Q: The target is a nucleotidyltransferase domain-containing protein from the FCB group of bacteria: MEHQEIWLNEEKFGLSKKEILKINSVFEKFPQVQKVVIFGSRVKGNYKKYSDIDLTLIGENISQKTLYNIQLSLDDLYLPYVFDINIKEKITNSEFVDHIERVGLVFYQNNQ

The starting binder is a nanobody: AVQLQASGGGFVQPGGSLRLSCAASGFTVSSSRMGWFRQAPGKEREFVSYINGKYGTTYYADSVKGRFTISRDNSKNTVYLQMNSLRAEDTATYYCAKYGRFFRLRDPDRVEYWGQGTQVTVSS

In silico complex, binder last:
């Protein structure tokens, strides 16, 4: 309905439905990634058209090698955005973790 | 004006260590995507290491993983590359890099600003 039309024809987090599907197709290749949370300006509503896409990955045993391969796969989408990604479990700054948990929104979730 | 001043290169024996420094001016390392590339004579400039100044995420080329460590000191606006267990194939000019707005991790054409480079020579 109206929410579905906004999601299909208007941007969610400032991204089109098509762009979100492309991004999520990368995460679908990595079953270790159970959930992806978006934060930063695209959640706060003060983003610019090409603002960074700030994502934190949640899952079991996400290695640095997996993170690296996800970054390369996102690079290969050739979207006009920069992806800043991290692994939630490996963030050492507790204030940053608390921030993500307070303001972050689900971007992708594995159906498993 | 943006400037990147790389230093710390030198002549070292195989198995030795060096620490490279990249002092930045004209921008804040803590909010930037920074990296190191290297170029051996007759070869293309290749990715070595990356640090996201904002979140601290690091990446390493497979050839240096486990031997090199990228870090930063925000109070000195400086990025470091600690190079351990150096090998002859690490011989190259090492360049500090600041990535641009639309970076691709391993693509030197997406580097916005380069330092002058510092020579690392590993020889017995």

Where do they meet?

A: The target offers a helical face bearing Gln64, Leu67, Tyr68, Gln71, Leu72 and Asp75, a strand from Val82 to Ile87, and a loop around Asp52. The nanobody covers these mainly with CDR2 and CDR3. Numbering is sequential along each chain, with no antibody scheme. All structures and outcomes here are computed predictions, untested by experiment.

Q: The binder's Tyr59, in CDR2, rests against target Leu67, Tyr68 and Gln71. Would ordering Tyr59Ile give me a better binder?

A: Yes, a better one is predicted, and Ile59 enters the parent sequence, the best design so far, on which each step builds. Isoleucine touches the same residues, and its compact hydrophobic shape may suit the helix better. Elsewhere, binder Thr57, Leu105 and Arg106 gain packing, while Arg101 and Phe102 lose some.

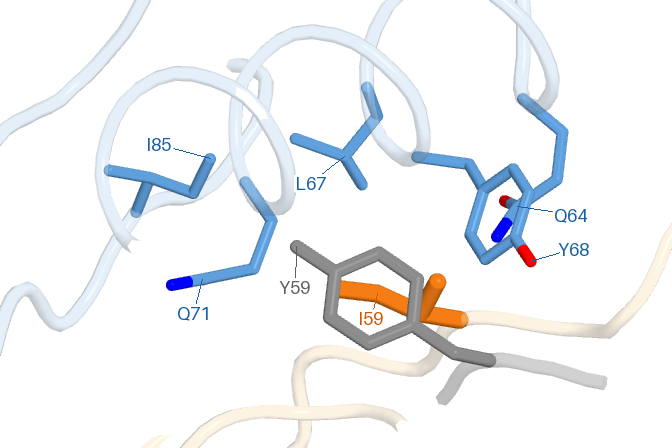
Tyr59Ile, with the old side chain gray, the new one orange, and target residues including Leu67, Tyr68 and Gln71 blue. Each close-up shows one of several predicted models, with close polar atoms joined by dashes; the description keeps to bonds found in a majority of the models.

Q: Binder Thr57, also in CDR2, touches target Asn86. What happens to binding if I introduce Thr57Trp?

A: Predicted binding decreases sharply. No reliable bound arrangement emerges, so crowding of the strand by the large indole ring is only a guess.

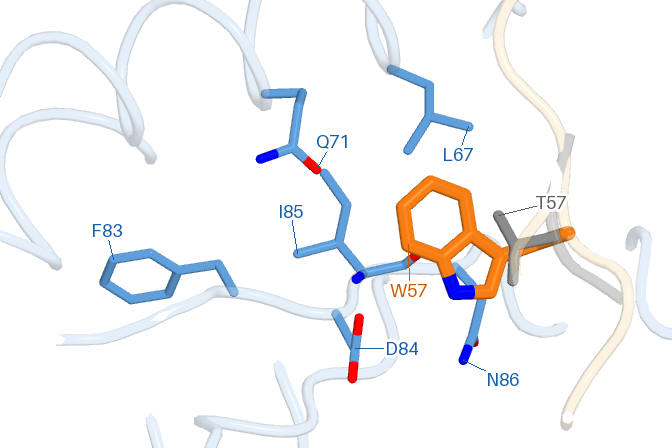
Thr57Trp laid onto the parent's pose, near target Asp84, Ile85 and Asn86.

Q: In CDR3, Leu105 lies against target Tyr68, Gln71 and Leu72, and its backbone hydrogen-bonds to Asp75. Would Leu105Phe be worth keeping?

A: No, modelled binding declines steeply, and the nanobody's placement becomes uncertain. A rigid ring may not fit where leucine does.

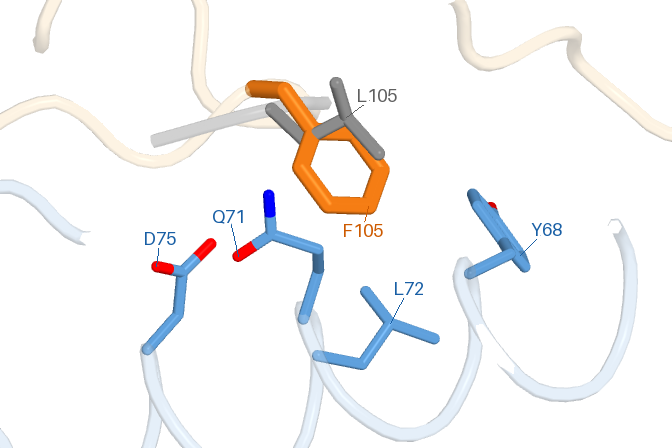
Leu105Phe among target Tyr68, Gln71, Leu72 and Asp75.

Q: Tyr55 in CDR2 contacts target Phe39, Asp54, Asp84 and Phe96. Does Tyr55His hurt binding?

A: No, it is predicted to help, and His55 joins Ile59 in the parent sequence. Histidine gives up target Phe39 and Asp54, sits against Asp84, Asn86 and Phe96, and hydrogen-bonds to Asp84. A small polar ring that can donate to this carboxylate plausibly explains the gain. The binder's framework Asp62 also reaches target Tyr68.

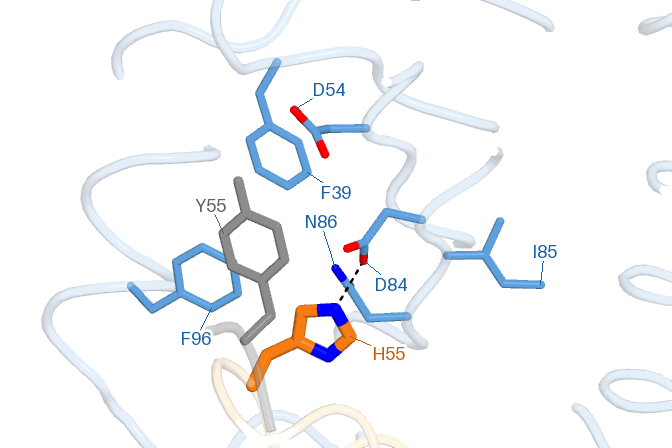
Tyr55His with target Phe39, Asp54, Asp84, Asn86 and Phe96.

Q: Phe103 in CDR3 leans on target Gln71 and Val82. Does Phe103Leu compromise binding relative to the parent sequence?

A: Yes, severely in the prediction, which yields no trustworthy complex. Leucine is still hydrophobic, but may lack the flat surface needed here.

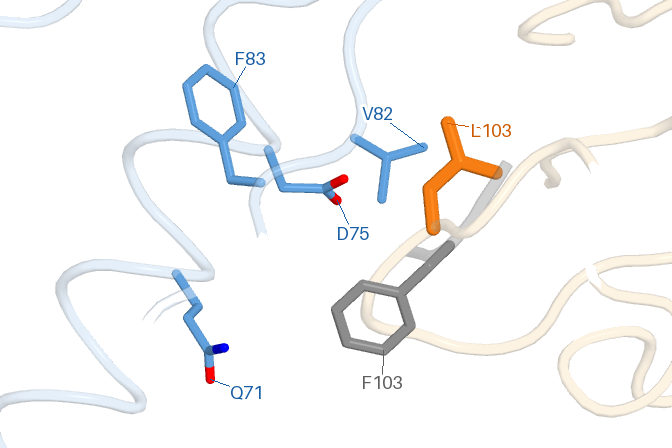
Phe103Leu beside target Gln71 and Val82.

Q: Binder Ile59 covers target Leu67, Tyr68 and Gln71. Is Ile59Val a neutral change?

A: No, it is computed to be highly detrimental, with no dependable pose. Valine keeps the branching but is a carbon shorter, perhaps too short to fill the space against the helix.

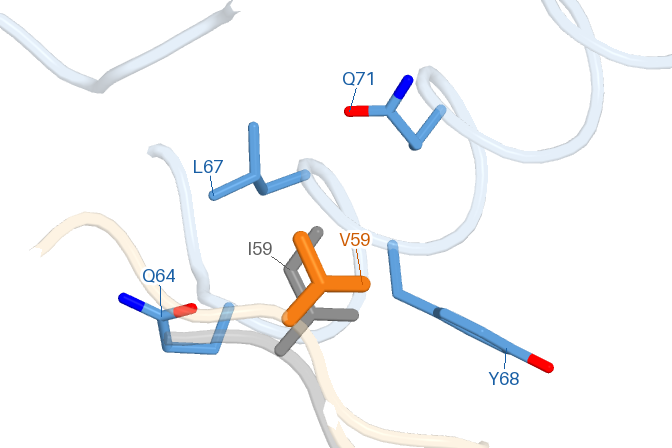
Ile59Val facing target Leu67, Tyr68 and Gln71.

Q: At that same helical patch, would going back with Ile59Tyr give me a better binder?

A: No, a much worse one is expected, and it cannot be placed with confidence. Tyrosine did make contacts in the starting design, so the isoleucine may matter more now that the binder carries His55.

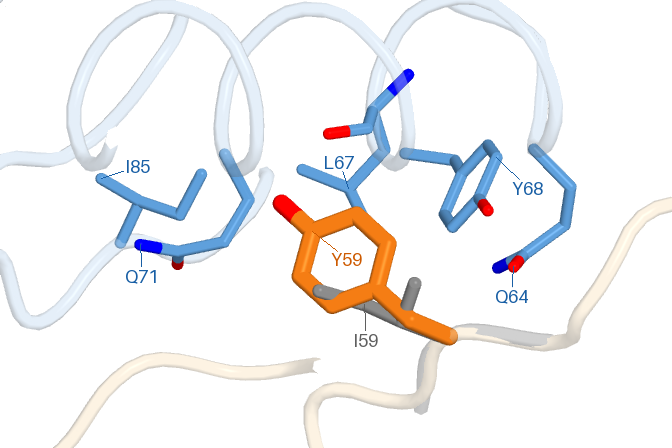
Ile59Tyr overlaid on the parent's pose, by target Leu67, Tyr68 and Gln71.

Q: Arg106 in CDR3 lies along target Tyr68 and Leu72. What happens if I introduce Arg106Ile?

A: Predicted binding falls a long way, leaving no reliable contacts to read. Arginine's long, flexible chain may reach across these residues in a way that a short, branched one cannot.

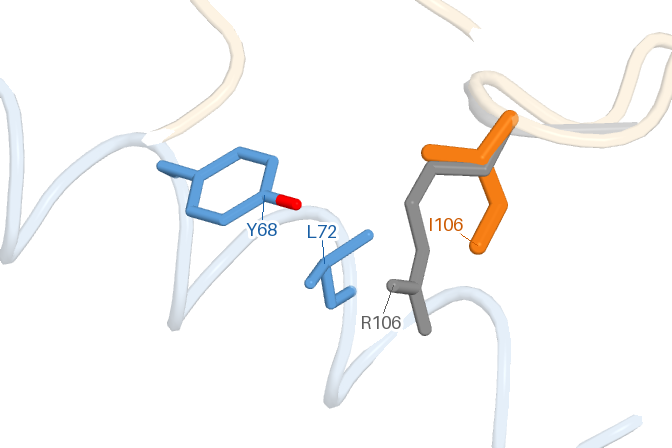
Arg106Ile placed on the parent's pose, with target Tyr68 and Leu72.

Q: Binder His55 hydrogen-bonds to target Asp84 and also touches Asn86 and Phe96. If His55Phe were adopted, would it be worth keeping?

A: No, computed binding declines greatly. Phenylalanine contacts target Phe39, Asp54, Asp84 and Phe96, as tyrosine did, but cannot donate the hydrogen bond. That loss seems to outweigh new contacts made by binder Arg33, Thr57 and Arg104.

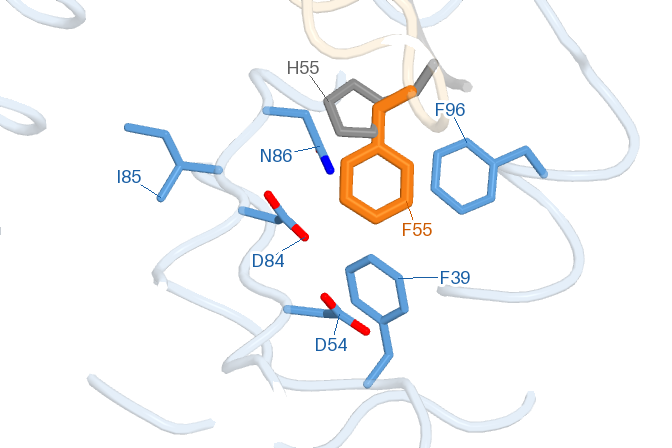
His55Phe amid target Phe39, Asp54, Asp84 and Phe96.

Q: Asn52 in CDR2 also hydrogen-bonds to target Asp84. Does Asn52His hurt binding?

A: Yes, it hurts predicted binding badly. The new histidine bonds to target Asp84 and presses against it, but binder His55 loses its own bond there. The two rings probably compete for room around one carboxylate.

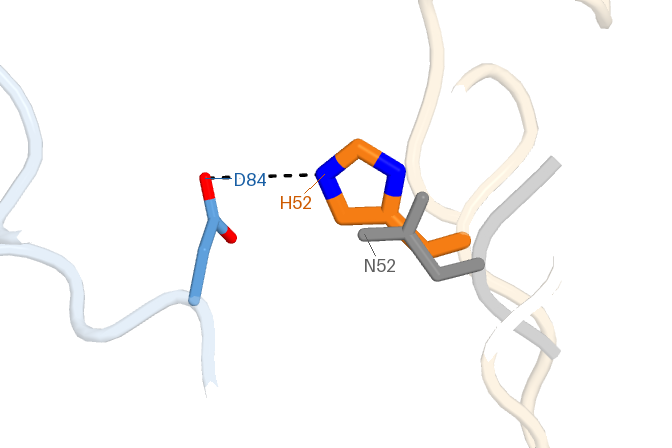
Asn52His next to target Asp84.

Q: Binder Thr57 still touches target Asn86. Does Thr57Trp compromise binding now that the parent sequence has His55?

A: Yes, the modelled loss is again large, and the pose again uncertain. A smaller residue nearby apparently does not make room for tryptophan.

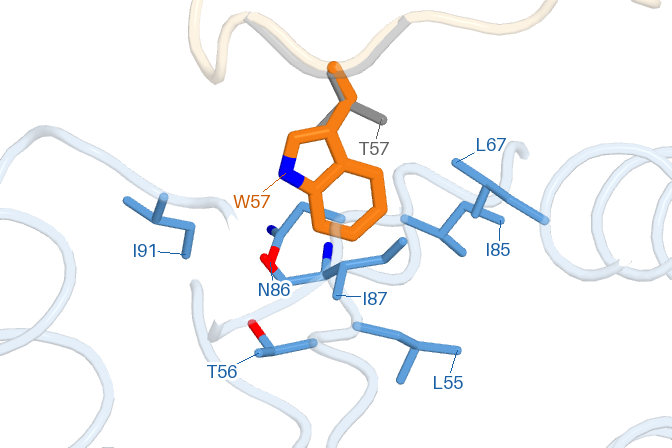
Thr57Trp superimposed on the parent's pose, near target Ile85, Asn86 and Ile87.

Q: Is Phe103Trp neutral, given that it keeps an aromatic ring at the position touching target Gln71 and Val82?

A: No, it is predicted to be very detrimental. Tryptophan touches the same residues, so the contacts don't explain the loss. Together with the leucine result, it suggests a narrow tolerance for size and shape.

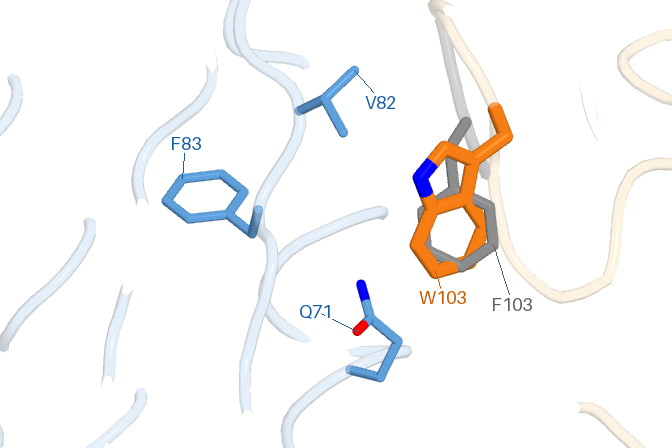
Phe103Trp with target Gln71, Val82 and Phe83.

Q: Would Thr57Val, a similarly sized replacement beside target Asn86, give me a better binder?

A: No, a far worse one, by the prediction. Valine keeps that contact, but the binder's framework Tyr60 loses touch with target Gln64. Threonine's hydroxyl may matter, although it shows no hydrogen bond to the target in the parent sequence.

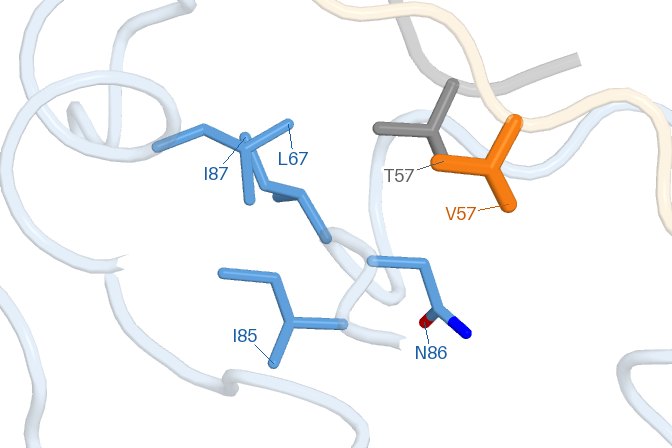
Thr57Val alongside target Ile85, Asn86 and Ile87.

Q: Arg104 in CDR3 rests on target Asp75 and hydrogen-bonds to the backbone of Leu79 and Tyr81. What happens with Arg104Ser?

A: Expected binding drops sharply. Serine only grazes target Asp75 and is probably too short to reach the loop backbone. Binder Asp62 also loses its contact with target Tyr68.

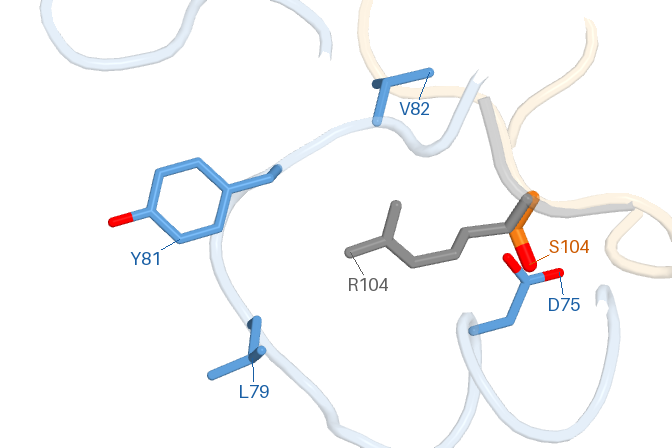
Arg104Ser near target Asp75, Leu79 and Tyr81.

Q: His55Arg replaces the ring bonded to target Asp84 with a long, positive side chain. Would that mutation be worth keeping?

A: No, predicted binding declines, though less than with phenylalanine. Arginine settles against target Phe39 and Phe96 and forms no salt bridge with Asp84. A complementary charge seems insufficient without the geometry to use it.

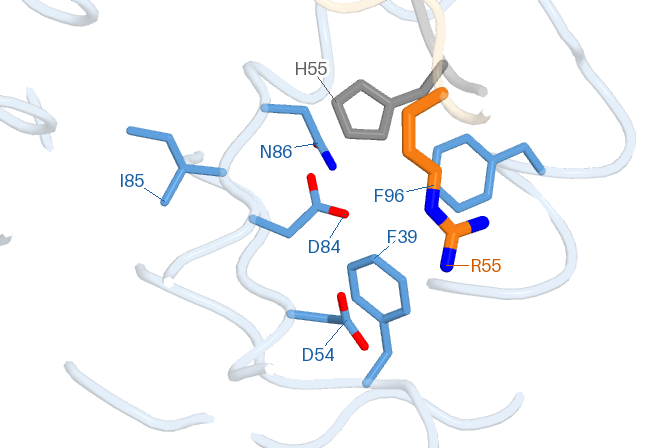
His55Arg with target Phe39, Asp84 and Phe96.

Q: Thr58 in CDR2 hydrogen-bonds through its backbone to target Gln64. Does Thr58Asn hurt?

A: Yes, it hurts modelled binding. The bond disappears and asparagine merely brushes target Gln64 and Leu67, while a new salt bridge from binder Lys54 to target Asp84 fails to compensate. Threonine may help hold its own backbone in position.

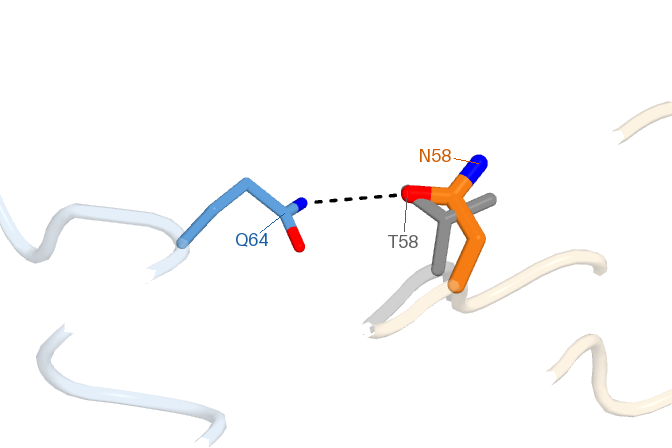
Thr58Asn beside target Gln64.

Q: Does Arg106Tyr compromise binding, where the arginine covers target Tyr68 and Leu72?

A: Yes, this step is predicted to compromise it heavily, and no convincing pose is found. Since neither isoleucine nor tyrosine substitutes, arginine's flexibility or charge may be what counts.

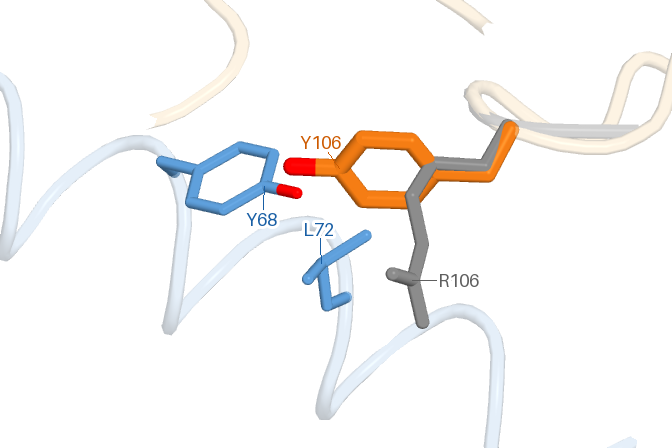
Arg106Tyr laid onto the parent's pose, by target Tyr68 and Leu72.

Q: Is Leu105His neutral, at the leucine nestled among target Tyr68, Gln71 and Leu72?

A: No, it is strongly detrimental in the computation, and the binding mode is unresolved. Both rings tried here fare poorly, which suggests that this patch prefers an aliphatic side chain.

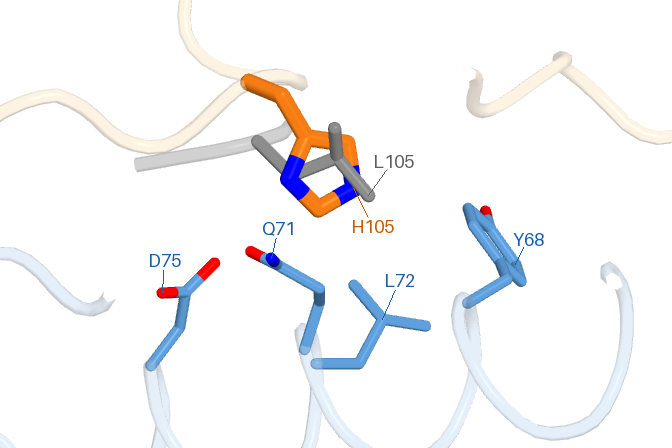
Leu105His among target Tyr68, Gln71, Leu72 and Asp75.

Q: Binder Arg104 spans target Asp75 and the backbone of Leu79 and Tyr81. Would ordering Arg104Phe give me a better binder?

A: No, a much worse one is predicted, without a credible placement. Phenylalanine offers bulk but no side-chain donors. Alongside serine, it suggests that the position needs both reach and hydrogen bonding.

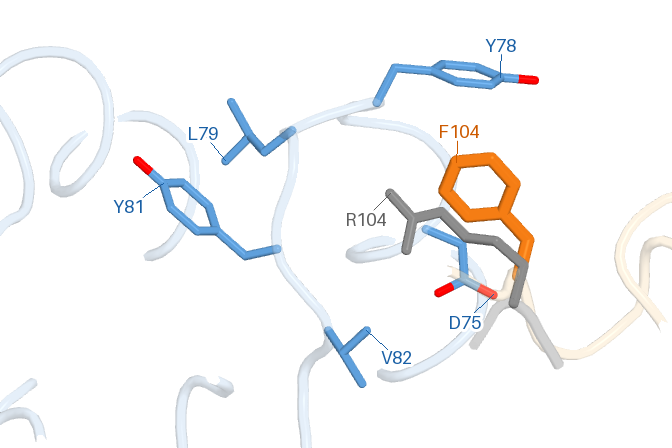
Arg104Phe near target Asp75, Tyr78, Leu79 and Tyr81.

Q: Which design comes out best overall?

A: The one carrying Tyr59Ile and Tyr55His, which has a confidently modelled interface and is predicted to bind far better than the start: AVQLQASGGGFVQPGGSLRLSCAASGFTVSSSRMGWFRQAPGKEREFVSYINGKHGTTIYADSVKGRFTISRDNSKNTVYLQMNSLRAEDTATYYCAKYGRFFRLRDPDRVEYWGQGTQVTVSS

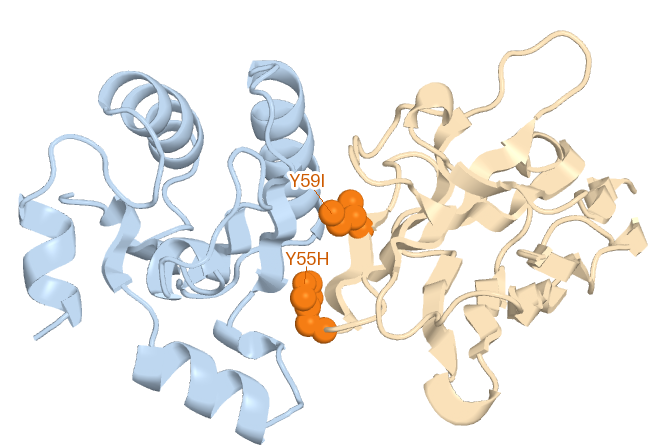
The final complex, with the target pale blue, the binder pale orange, and its His55 and Ile59 side chains as orange spheres.

Q: What does this target want from a binder?

A: Around target Asp84, the predictions favor well-placed hydrogen-bond donors: binder Asn52 and His55, along with Arg33 in CDR1, which forms salt bridges to target Asp52 and Asp84. On the helix, they favor aliphatic side chains of just the right size, binder Ile59 and Leu105, flanked by Phe103 and the long Arg106. The target's loop backbone at Leu79 and Tyr81 appears to want a long donor like binder Arg104. The binder's Arg33, Phe47 and Arg101 all make contacts but are never varied, so their importance is untested.

The predictions argue against rings at binder positions 59 and 105, shortening Ile59, resizing Phe103, and the replacements tried for Thr57, Thr58, Arg104 and Arg106. They also disfavor changes that cost His55 its bond to target Asp84, even when other contacts appear in exchange.